# Minibinder design against an ANTAR domain-containing protein

The binder covers a largely helical surface of an ANTAR domain-containing protein from Nocardiaceae, where a leucine-rich stretch leads into a patch of charged side chains.

Target sequence: MMNAAIQVQNARALDNAVQLTEQLEKALGSRAAIDQAIGILISRTGCSDAEGYDTLRSIGRTEQKRTAVVAQAMVAESRNAARPRHRHTWIG

Starting minibinder, 86 residues: MSRPIRRLLRVMQELIDQLKRRLRRAEADPSASEERIEKLRREISSLEEQRRAVIAQARNPGSGPPVTVSKEDDDGPPVVTQRVEA

Folding the sequences together gives this model.
């Protein structure tokens, strides 16, 4: 009984580290999407970095979505519009 | 040091590096507020201190206070705060 309880506690500590790591990796991806979306907003509107971020947060509040979700959607939408197709076919 | 702790430390470093890149952009942006720059610096310093504490705890389990890992998120799910104890 006592030894089993100790082993469970050790396994839970390691499992907690794994779960924390996975949550931090998810946060890394969310922050990357936000950075990309801010870059899109700067390119489209000439806003500052801070203004781009505030815009994403404002959209999230209005749509009841997290900022990362708004950012991911904006990045995906931008990729569709900016798909690599030749703006001009190089006619020689 | 165990593989889960080693992976945790690596991911913490990646997050710190990401924040440092964001800080450099903010510092180069003449429109960035001082509050945003200071917030980024505090987040980086806090994560670096927390990462160092995780390393120290992993080297000497049971010595010193328990380590709590936390990170403020700009938006989205709350950062999970957990103790790393031997």
């Amino acid at each position: 009984m006592m030894n089993a309880a100790i082993q469970v506690q050790n396994a839970r500590a390691l499992d907690n580290a794994v779960q924390l790591t996975e949550q931090l990796e998810k946060a890394l991806g969310s922050r990357a999407a936000i950075d990309q979306a801010i870059g899109i907003l700067i390119s489209r509107t000439g806003c500052s970095d801070a203004e781009g971020y505030d815009t994403l947060r404002s959209i999230g509040r209005t749509e009841q979505k997290r900022t990362a979700v708004v950012a991911q959607a904006m990045v995906a939408e931008s990729r569709n519009a900016a798909r690599p197709r030749h703006r001009h076919t190089w006619i020689g | 040091m165990s593989r889960p702790i080693r992976r945790l430390l690596r991911v913490m470093q990646e997050l710190i590096d990401q924040l440092k890149r964001r800080l450099r952009r903010a510092e180069a942006d003449p429109s960035a507020s001082e509050e945003r720059i200071e917030k980024l610096r505090r987040e980086i310093s806090s994560l670096e201190e927390q990462r160092r504490a995780v390393i120290a705890q992993a080297r000497n389990p049971g010595s010193g206070p328990p380590v709590t890992v936390s990170k403020e998120d700009d938006d989205g799910p709350p950062v999970v705060t957990q103790r790393v104890e031997a």

At the start, the binder's first helix lies along the target from Val18 to Asp35, with a strand and loops adding contacts alongside. All structures and outcomes here come from computation, and none from experiment. Each variant is compared with its parent, the best design up to that point.

## Ser2Pro + Leu8Ala + Arg22Ser + Pro65Leu

Binder Leu8 rests on target Leu20 and Thr21, while binder Arg22 pairs with target Asp35 but sits near target Arg31. In the binder's loops, Ser2 grazes target Leu14 and Pro65 has no lasting contact.

Predicted affinity rises, and this variant becomes the parent. The binder shifts, bringing its Met12 onto target Leu24 and its Leu19 onto target Arg31; the new residues themselves touch lightly at most. Relief of repulsion between the arginines may contribute, though the changes are not separated.

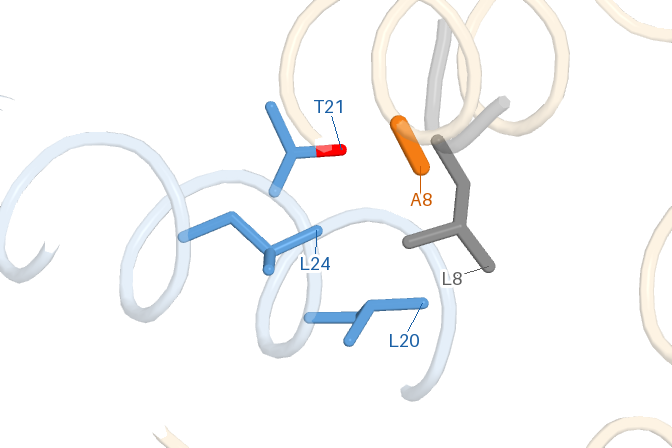
Leu8Ala beside target Leu20, Thr21 and Leu24, with the old side chain gray, the new one orange and target residues blue. Throughout, dashed lines are the polar contacts of just the one model drawn; the text goes by what most predictions agree on, which may be fewer bonds.

## Glu14Pro + Arg21Gln + Asp73Glu

Of these binder residues only Glu14 has a steady partner, target Leu28. Predicted affinity is about level, and the parent stays. None of the replacements engages the target. Binder Met12 gains target Leu20 while binder Leu19 loses target Arg31, so gains and losses may cancel.

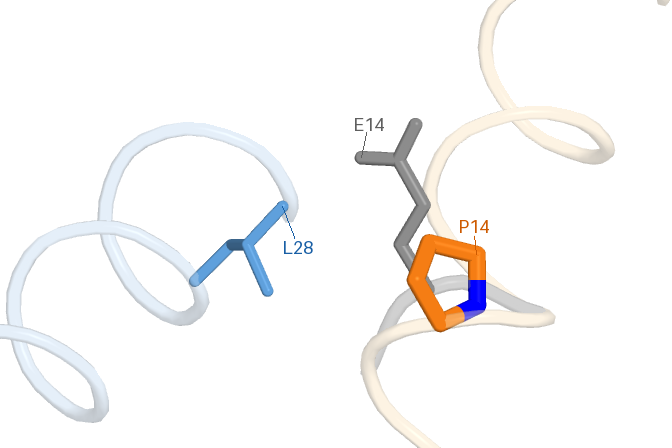
Glu14Pro beside target Leu28.

## Arg25Trp

Arg25, late in the binder's first helix, forms a salt bridge with target Asp35. The variant is a poorer predicted binder and is set aside. It cannot be placed reliably on the target, plausibly because a bulky, neutral ring cannot replace arginine's pairing with a carboxylate.

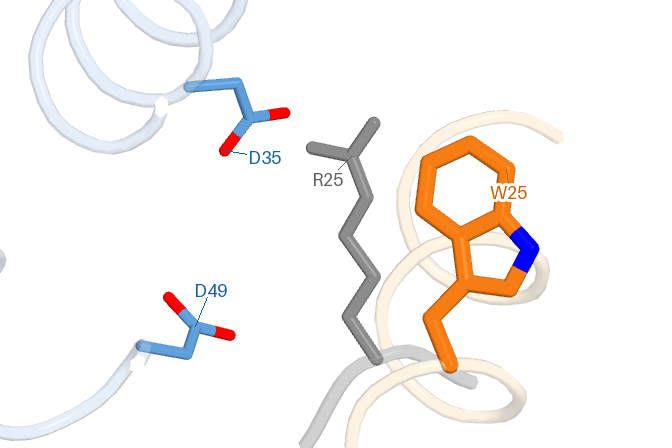
Arg25Trp with target Asp35 and Asp49.

## Gln18Ile + Arg25His + Gly76Gln + Val80Ile

Binder Gln18 lies against target Leu28, Arg31 and Ala32, and binder Arg25 pairs with target Asp35. The binder's Gly76 and Val80 have no steady partners.

Together the changes are predicted to diminish binding, so the parent is kept. No dependable arrangement emerges. Losing the arginine is a likely factor, and the other changes cannot be judged individually.

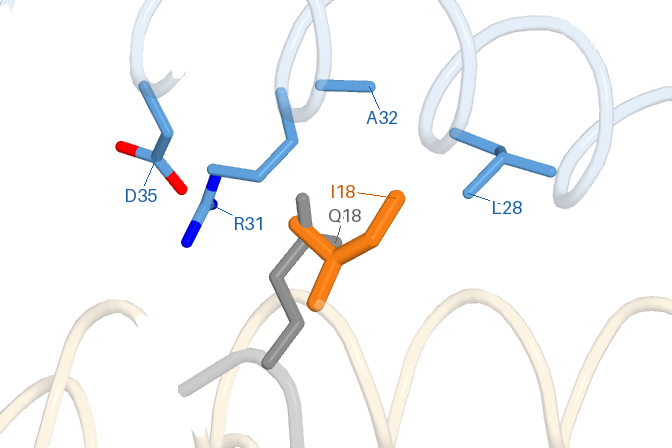
Gln18Ile among target Leu28, Arg31, Ala32 and Asp35.

## Ser31Gly

Ser31, in the loop after the binder's first helix, brushes target Ser48 and Ala50. Predicted affinity rises sharply, and the change is carried forward. Glycine still grazes target Ala50, and binder Asp29 now settles against target Asp49. Removing the side chain and freeing the backbone may let the loop fit more closely.

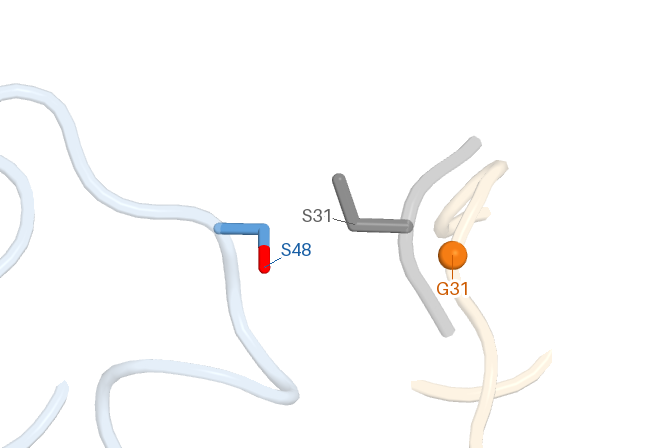
Ser31Gly near target Ser48.

## Arg3Glu

Arg3 begins the binder's first helix and has no lasting target contact. Reversing its charge leaves predicted binding essentially unchanged, and the parent stands. Glutamate also finds no partner, which probably explains the tolerance, although binder Gln18 picks up target Ala32.

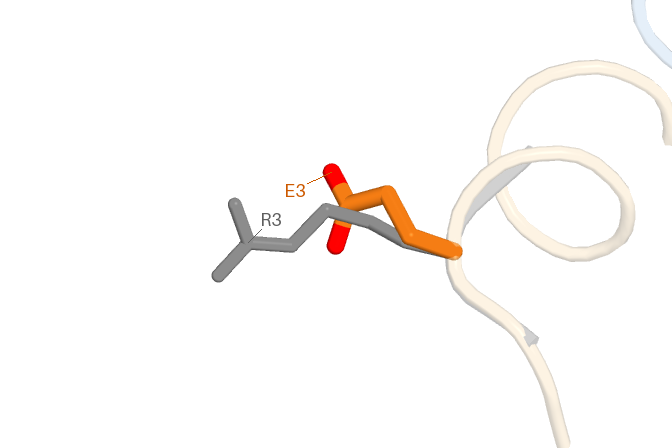
Arg3Glu, with no target residue near enough to draw.

## Arg25Leu + Arg42Met + Arg83Tyr

Binder Arg25 now bridges target Asp35 and Asp49, hydrogen-bonds to the backbone of the former and leans on target Ile38. The binder's Arg42 and Arg83 lie outside the interface.

This is a much poorer predicted binder and is dropped. None of the new side chains holds the target, the binder moves, and its Asp29 no longer nestles against target Asp49. The likeliest cause is that leucine cannot supply the polar network at position 25.

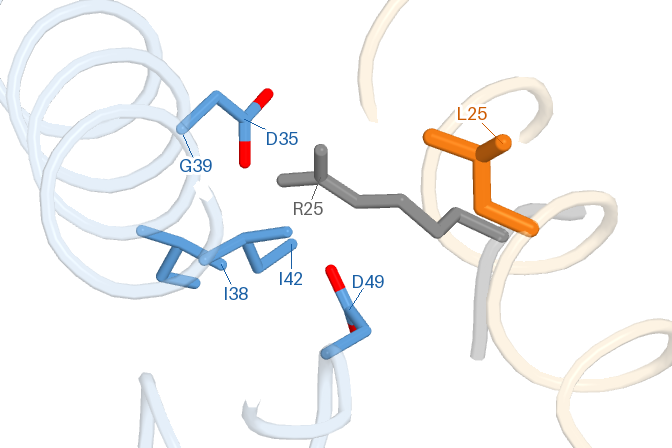
Arg25Leu with target Asp35, Ile38, Ile42 and Asp49.

## Arg7His + Leu15Tyr + Ala26His

In the binder's first helix, Arg7 meets target Thr21 and pairs with target Glu25, Leu15 sits against target Ala27 and Arg31, and Ala26 skims target Asp49.

Predicted affinity falls steeply, leaving the parent in place. The complex is too uncertain to read contacts from. A lost salt bridge or crowding by the tyrosine ring could be responsible.

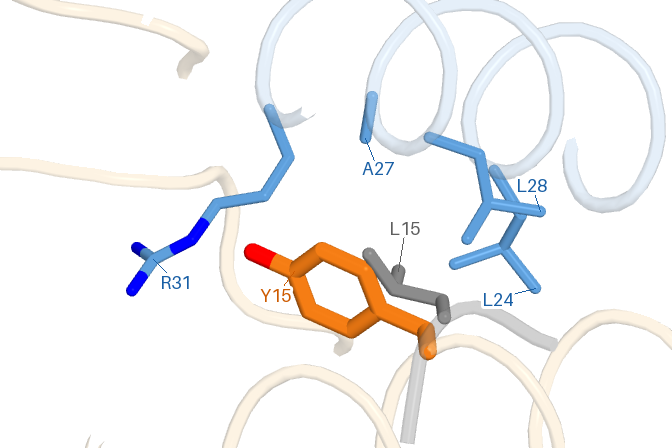
Leu15Tyr among target Leu24, Ala27, Leu28 and Arg31.

## Pro66Arg

Binder Pro66, just before the first strand, has no steady partner on the target. The variant is a better predicted binder and becomes the parent. The arginine makes no lasting contact either; binder Pro4 gains target Val18 and binder Ala8 loses target Leu20. These contacts do not clearly explain the gain.

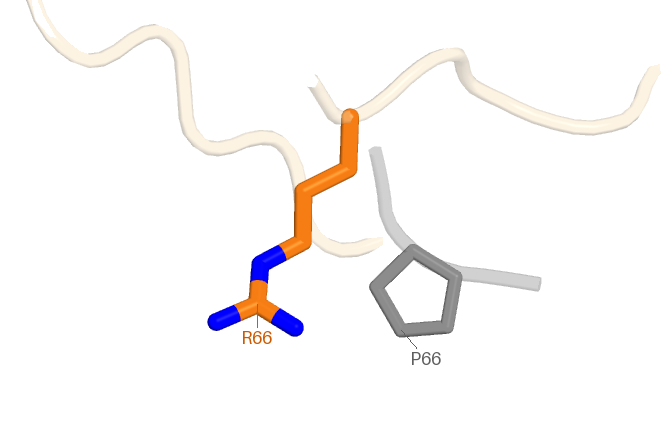
Pro66Arg, with the old binder laid onto the new pose and no target residue close enough to draw.

## Val67His

Val67, on the binder's first strand, rests against target Leu20. The change is predicted to diminish binding greatly and is not kept. Histidine loses that contact and the binder shifts, parting its Leu15 from target Arg31 and its Arg25 from target Ile38 and the Asp35 backbone. A polar ring probably suits this hydrophobic spot poorly.

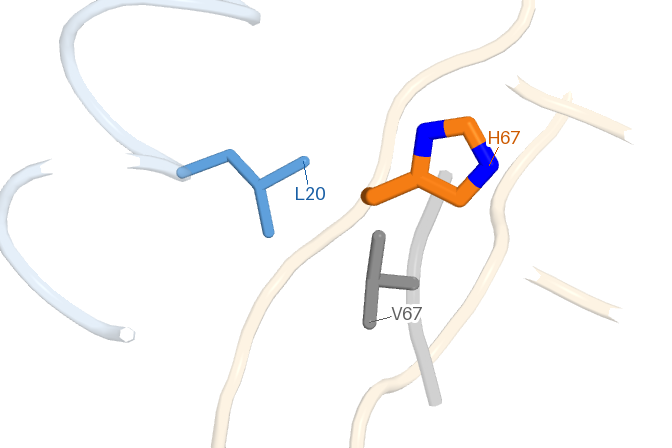
Val67His near target Leu20, with the old binder overlaid on the new pose.

## Gln82Ile

Gln82, on the binder's second strand, lightly touches target Asn16. A large fall in predicted affinity follows, and the parent is retained. Isoleucine finds no partner, and the repositioned binder loses contacts of its Arg25 with target Ile38 and the Asp35 backbone, and of its Leu65 with target Ala17. The cost seems indirect, since the original contact is so slight.

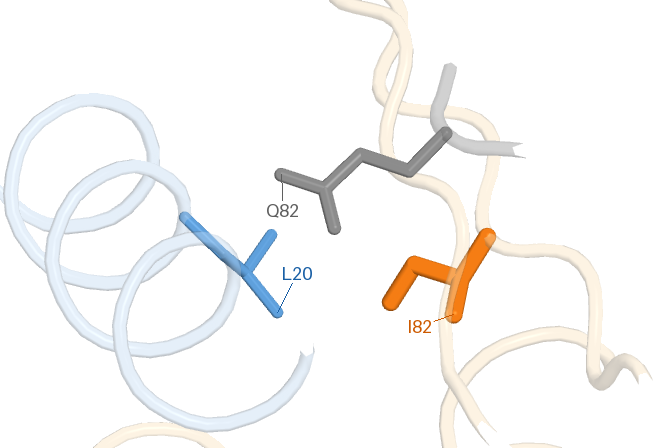
Gln82Ile near target Leu20, with the old binder overlaid on the new pose.

## Val11Leu

Val11, in the binder's first helix, fits against target Leu24 and Glu25. Leucine makes a much poorer predicted binder, so valine stays. The larger side chain also reaches target Thr21 and Leu28, but binder Pro4, Ala8 and Arg25 lose contacts with target Val18, Thr21 and Ile38, respectively. Extra bulk here may unseat the helix on either side.

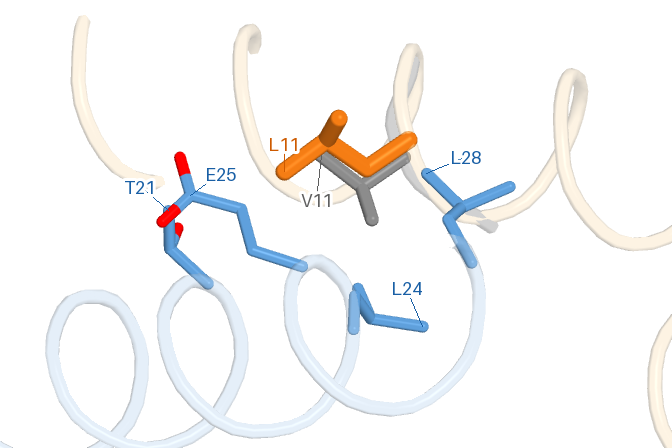
Val11Leu among target Thr21, Leu24, Glu25 and Leu28.

## Asp75Thr

Asp75, in the loop between the binder's strands, grazes target Arg31 and Thr67. Predicted affinity falls markedly, and the change is discarded. Threonine gains target Ile34, while binder Arg25 loses target Ile38. A negative charge may serve better near the target's arginines than a small nonpolar contact does.

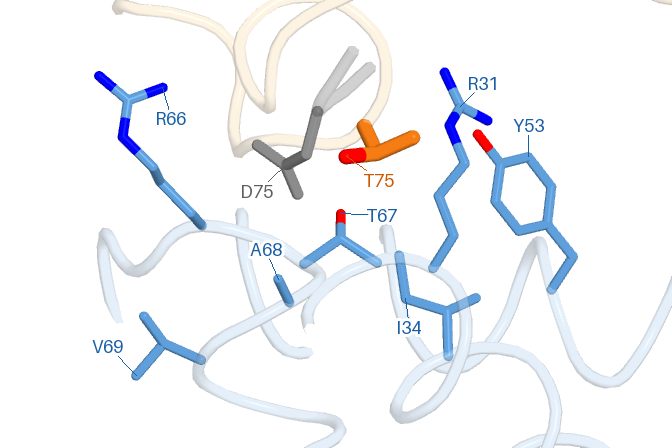
Asp75Thr with target Arg31, Ile34, Tyr53, Arg66 and Thr67.

## Ser22Arg

Ser22, in the binder's first helix, hydrogen-bonds to target Asp35. Restoring the starting arginine is predicted to diminish binding strongly, so serine remains. Arginine forms a salt bridge with that aspartate, yet binder Arg25 loses target Ile38 and the Asp35 backbone, and binder Leu15 loses target Arg31. The long side chain apparently disrupts more than it adds.

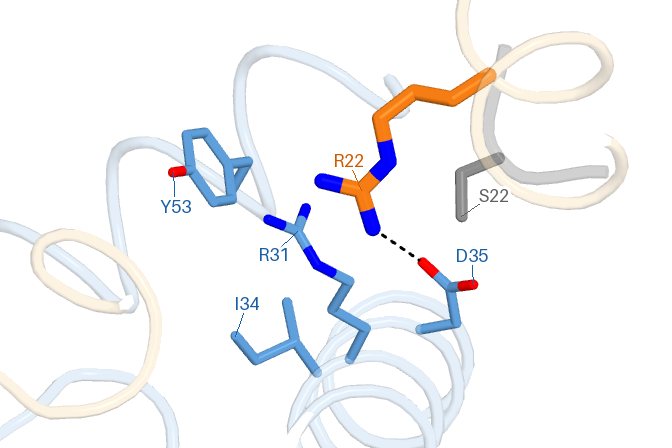
Ser22Arg with target Arg31, Ile34, Asp35 and Tyr53.

## Ala8Ile + Arg25Lys + Arg36Gln + Asp73Ser

Binder Ala8 makes a backbone hydrogen bond to target Thr21, and binder Arg25 engages target Asp35, Ile38, Ile42 and Asp49. Binder Arg36 pairs with target Asp49 and lies on target Tyr53, while binder Asp73 brushes target Arg57.

The result is a far poorer predicted binder and is not adopted. Its placement is uncertain. Lysine keeps the charge but lacks arginine's spread of hydrogen-bond donors; bulk at position 8 or lost charge at 36 could also matter.

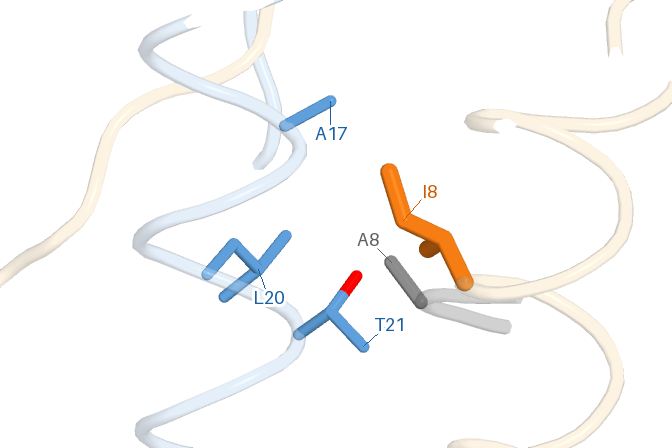
Ala8Ile beside target Ala17, Leu20 and Thr21.

## Pro2Val + Arg7Thr + Leu15Met

Binder Pro2 touches target Leu14, binder Arg7 engages target Thr21 and Glu25, and binder Leu15 nestles among target Ala27, Leu28 and Arg31.

Predicted affinity falls a long way, and the parent holds. No reliable binding geometry is found. Threonine cannot make arginine's salt bridge, and flexible methionine may fit less snugly than leucine, but neither effect is isolated.

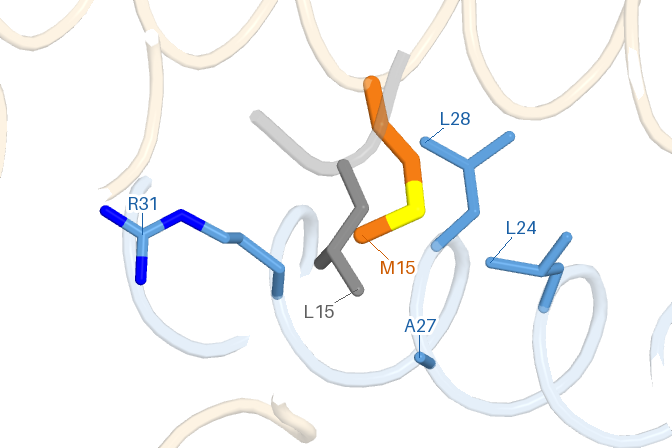
Leu15Met among target Leu24, Ala27, Leu28 and Arg31.

## Glu14Val

Glu14, midway along the binder's first helix, lies against target Leu28. Valine is predicted to diminish binding substantially and is not carried forward. It keeps that contact, but binder Leu15 loses target Ala27 and Arg31, binder Arg25 loses the target Asp35 backbone, and binder Arg66 nears the like-charged target Arg12. Since proline is tolerated here in an earlier combination, neither lost charge nor low helix propensity is a sufficient explanation; altered seating of the helix may be involved.

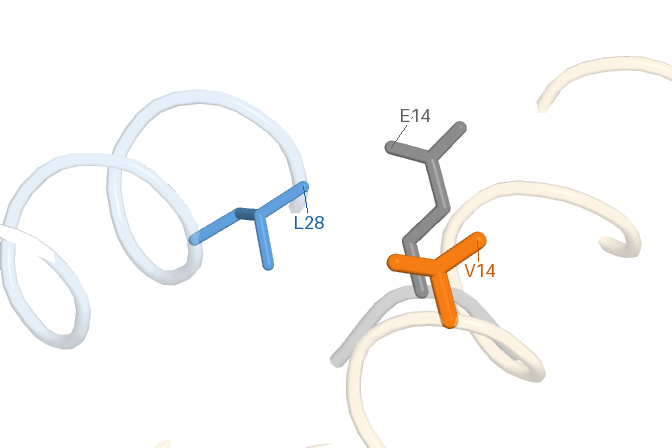
Glu14Val beside target Leu28.

## Val54Ile + Lys71Leu + Pro77Ser

The binder's Val54, in the second helix, and Lys71, in the first strand, have no steady target contacts; its loop residue Pro77 skims target Ala27.

The combination is predicted to boost binding and is kept. Binder Ser77 hydrogen-bonds to target Arg66, binder Leu71 grazes target Ala27 and Arg31, and binder Ile54 stays off the interface. The binder shifts, gaining hydrogen bonds from its Gln18 to target Asp35 and from its Glu72 backbone to target Arg31, while its Leu65 and Val67 lose target Ala17 and Leu20. The new polar contacts may outweigh those losses, though no single change can take the credit.

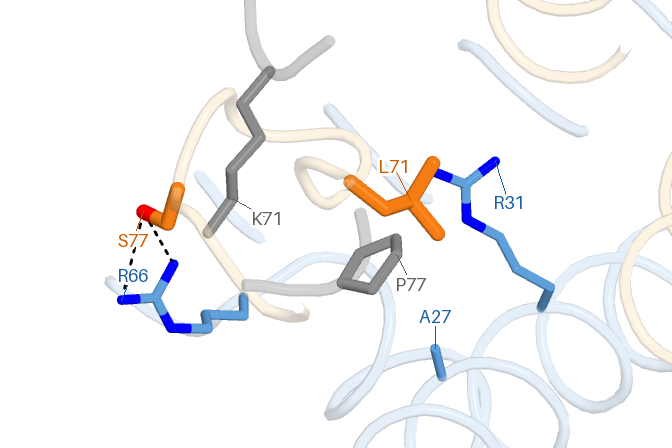
Lys71Leu + Pro77Ser with target Ala27, Arg31 and Arg66, the old binder overlaid on the new pose.

## Ser2Pro + Leu8Ala + Arg22Ser + Ser31Gly + Val54Ile + Pro65Leu + Pro66Arg + Lys71Leu + Pro77Ser

These accumulated changes give the best design overall, a far better predicted binder than the start, with a confidently modelled interface.

Final sequence: MPRPIRRALRVMQELIDQLKRSLRRAEADPGASEERIEKLRREISSLEEQRRAIIAQARNPGSGLRVTVSLEDDDGSPVVTQRVEA

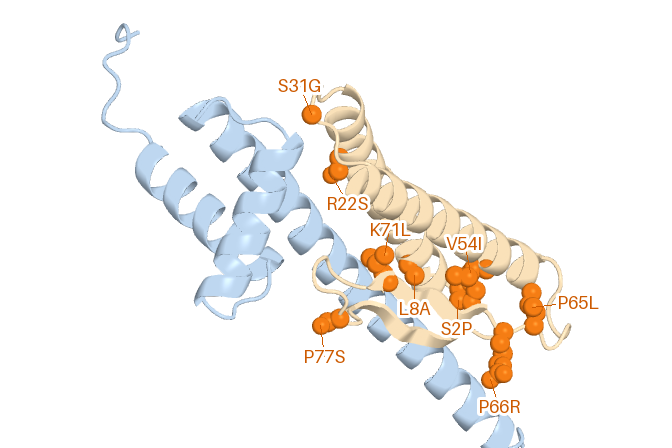
The whole final complex, with the target pale blue, the binder pale orange and side chains that differ from the start as orange spheres.

## What this target wants from a binder

The predictions favor a helix that lays modest nonpolar side chains, the binder's Ala8, Val11, Met12 and Leu15, along target Leu20, Leu24, Ala27 and Leu28. Beside them, binder Arg7 pairs with target Glu25.

At the polar end they favor arginine at binder position 25, spanning target Asp35 and Asp49; every variant replacing it lowers predicted affinity. The binder's Gln18 and small Ser22 add hydrogen bonds to target Asp35, its Arg36 pairs with target Asp49, and glycine suits its loop position 31.

The loop between the binder's strands is best kept acidic and polar, with its Asp73, Asp74, Asp75 and Ser77 meeting target Arg31, Tyr53, Arg66 and Thr67. On the strands, binder Val69, Val80 and Gln82 help cover target Leu20 and Leu24.

In the binder, the predictions argue against leucine at 11, valine at 14, arginine at 22, histidine at 67, threonine at 75 and isoleucine at 82. Each weakens the modelled contacts of binder Arg25, often from a distance, so a new local contact should be weighed against what it disturbs elsewhere.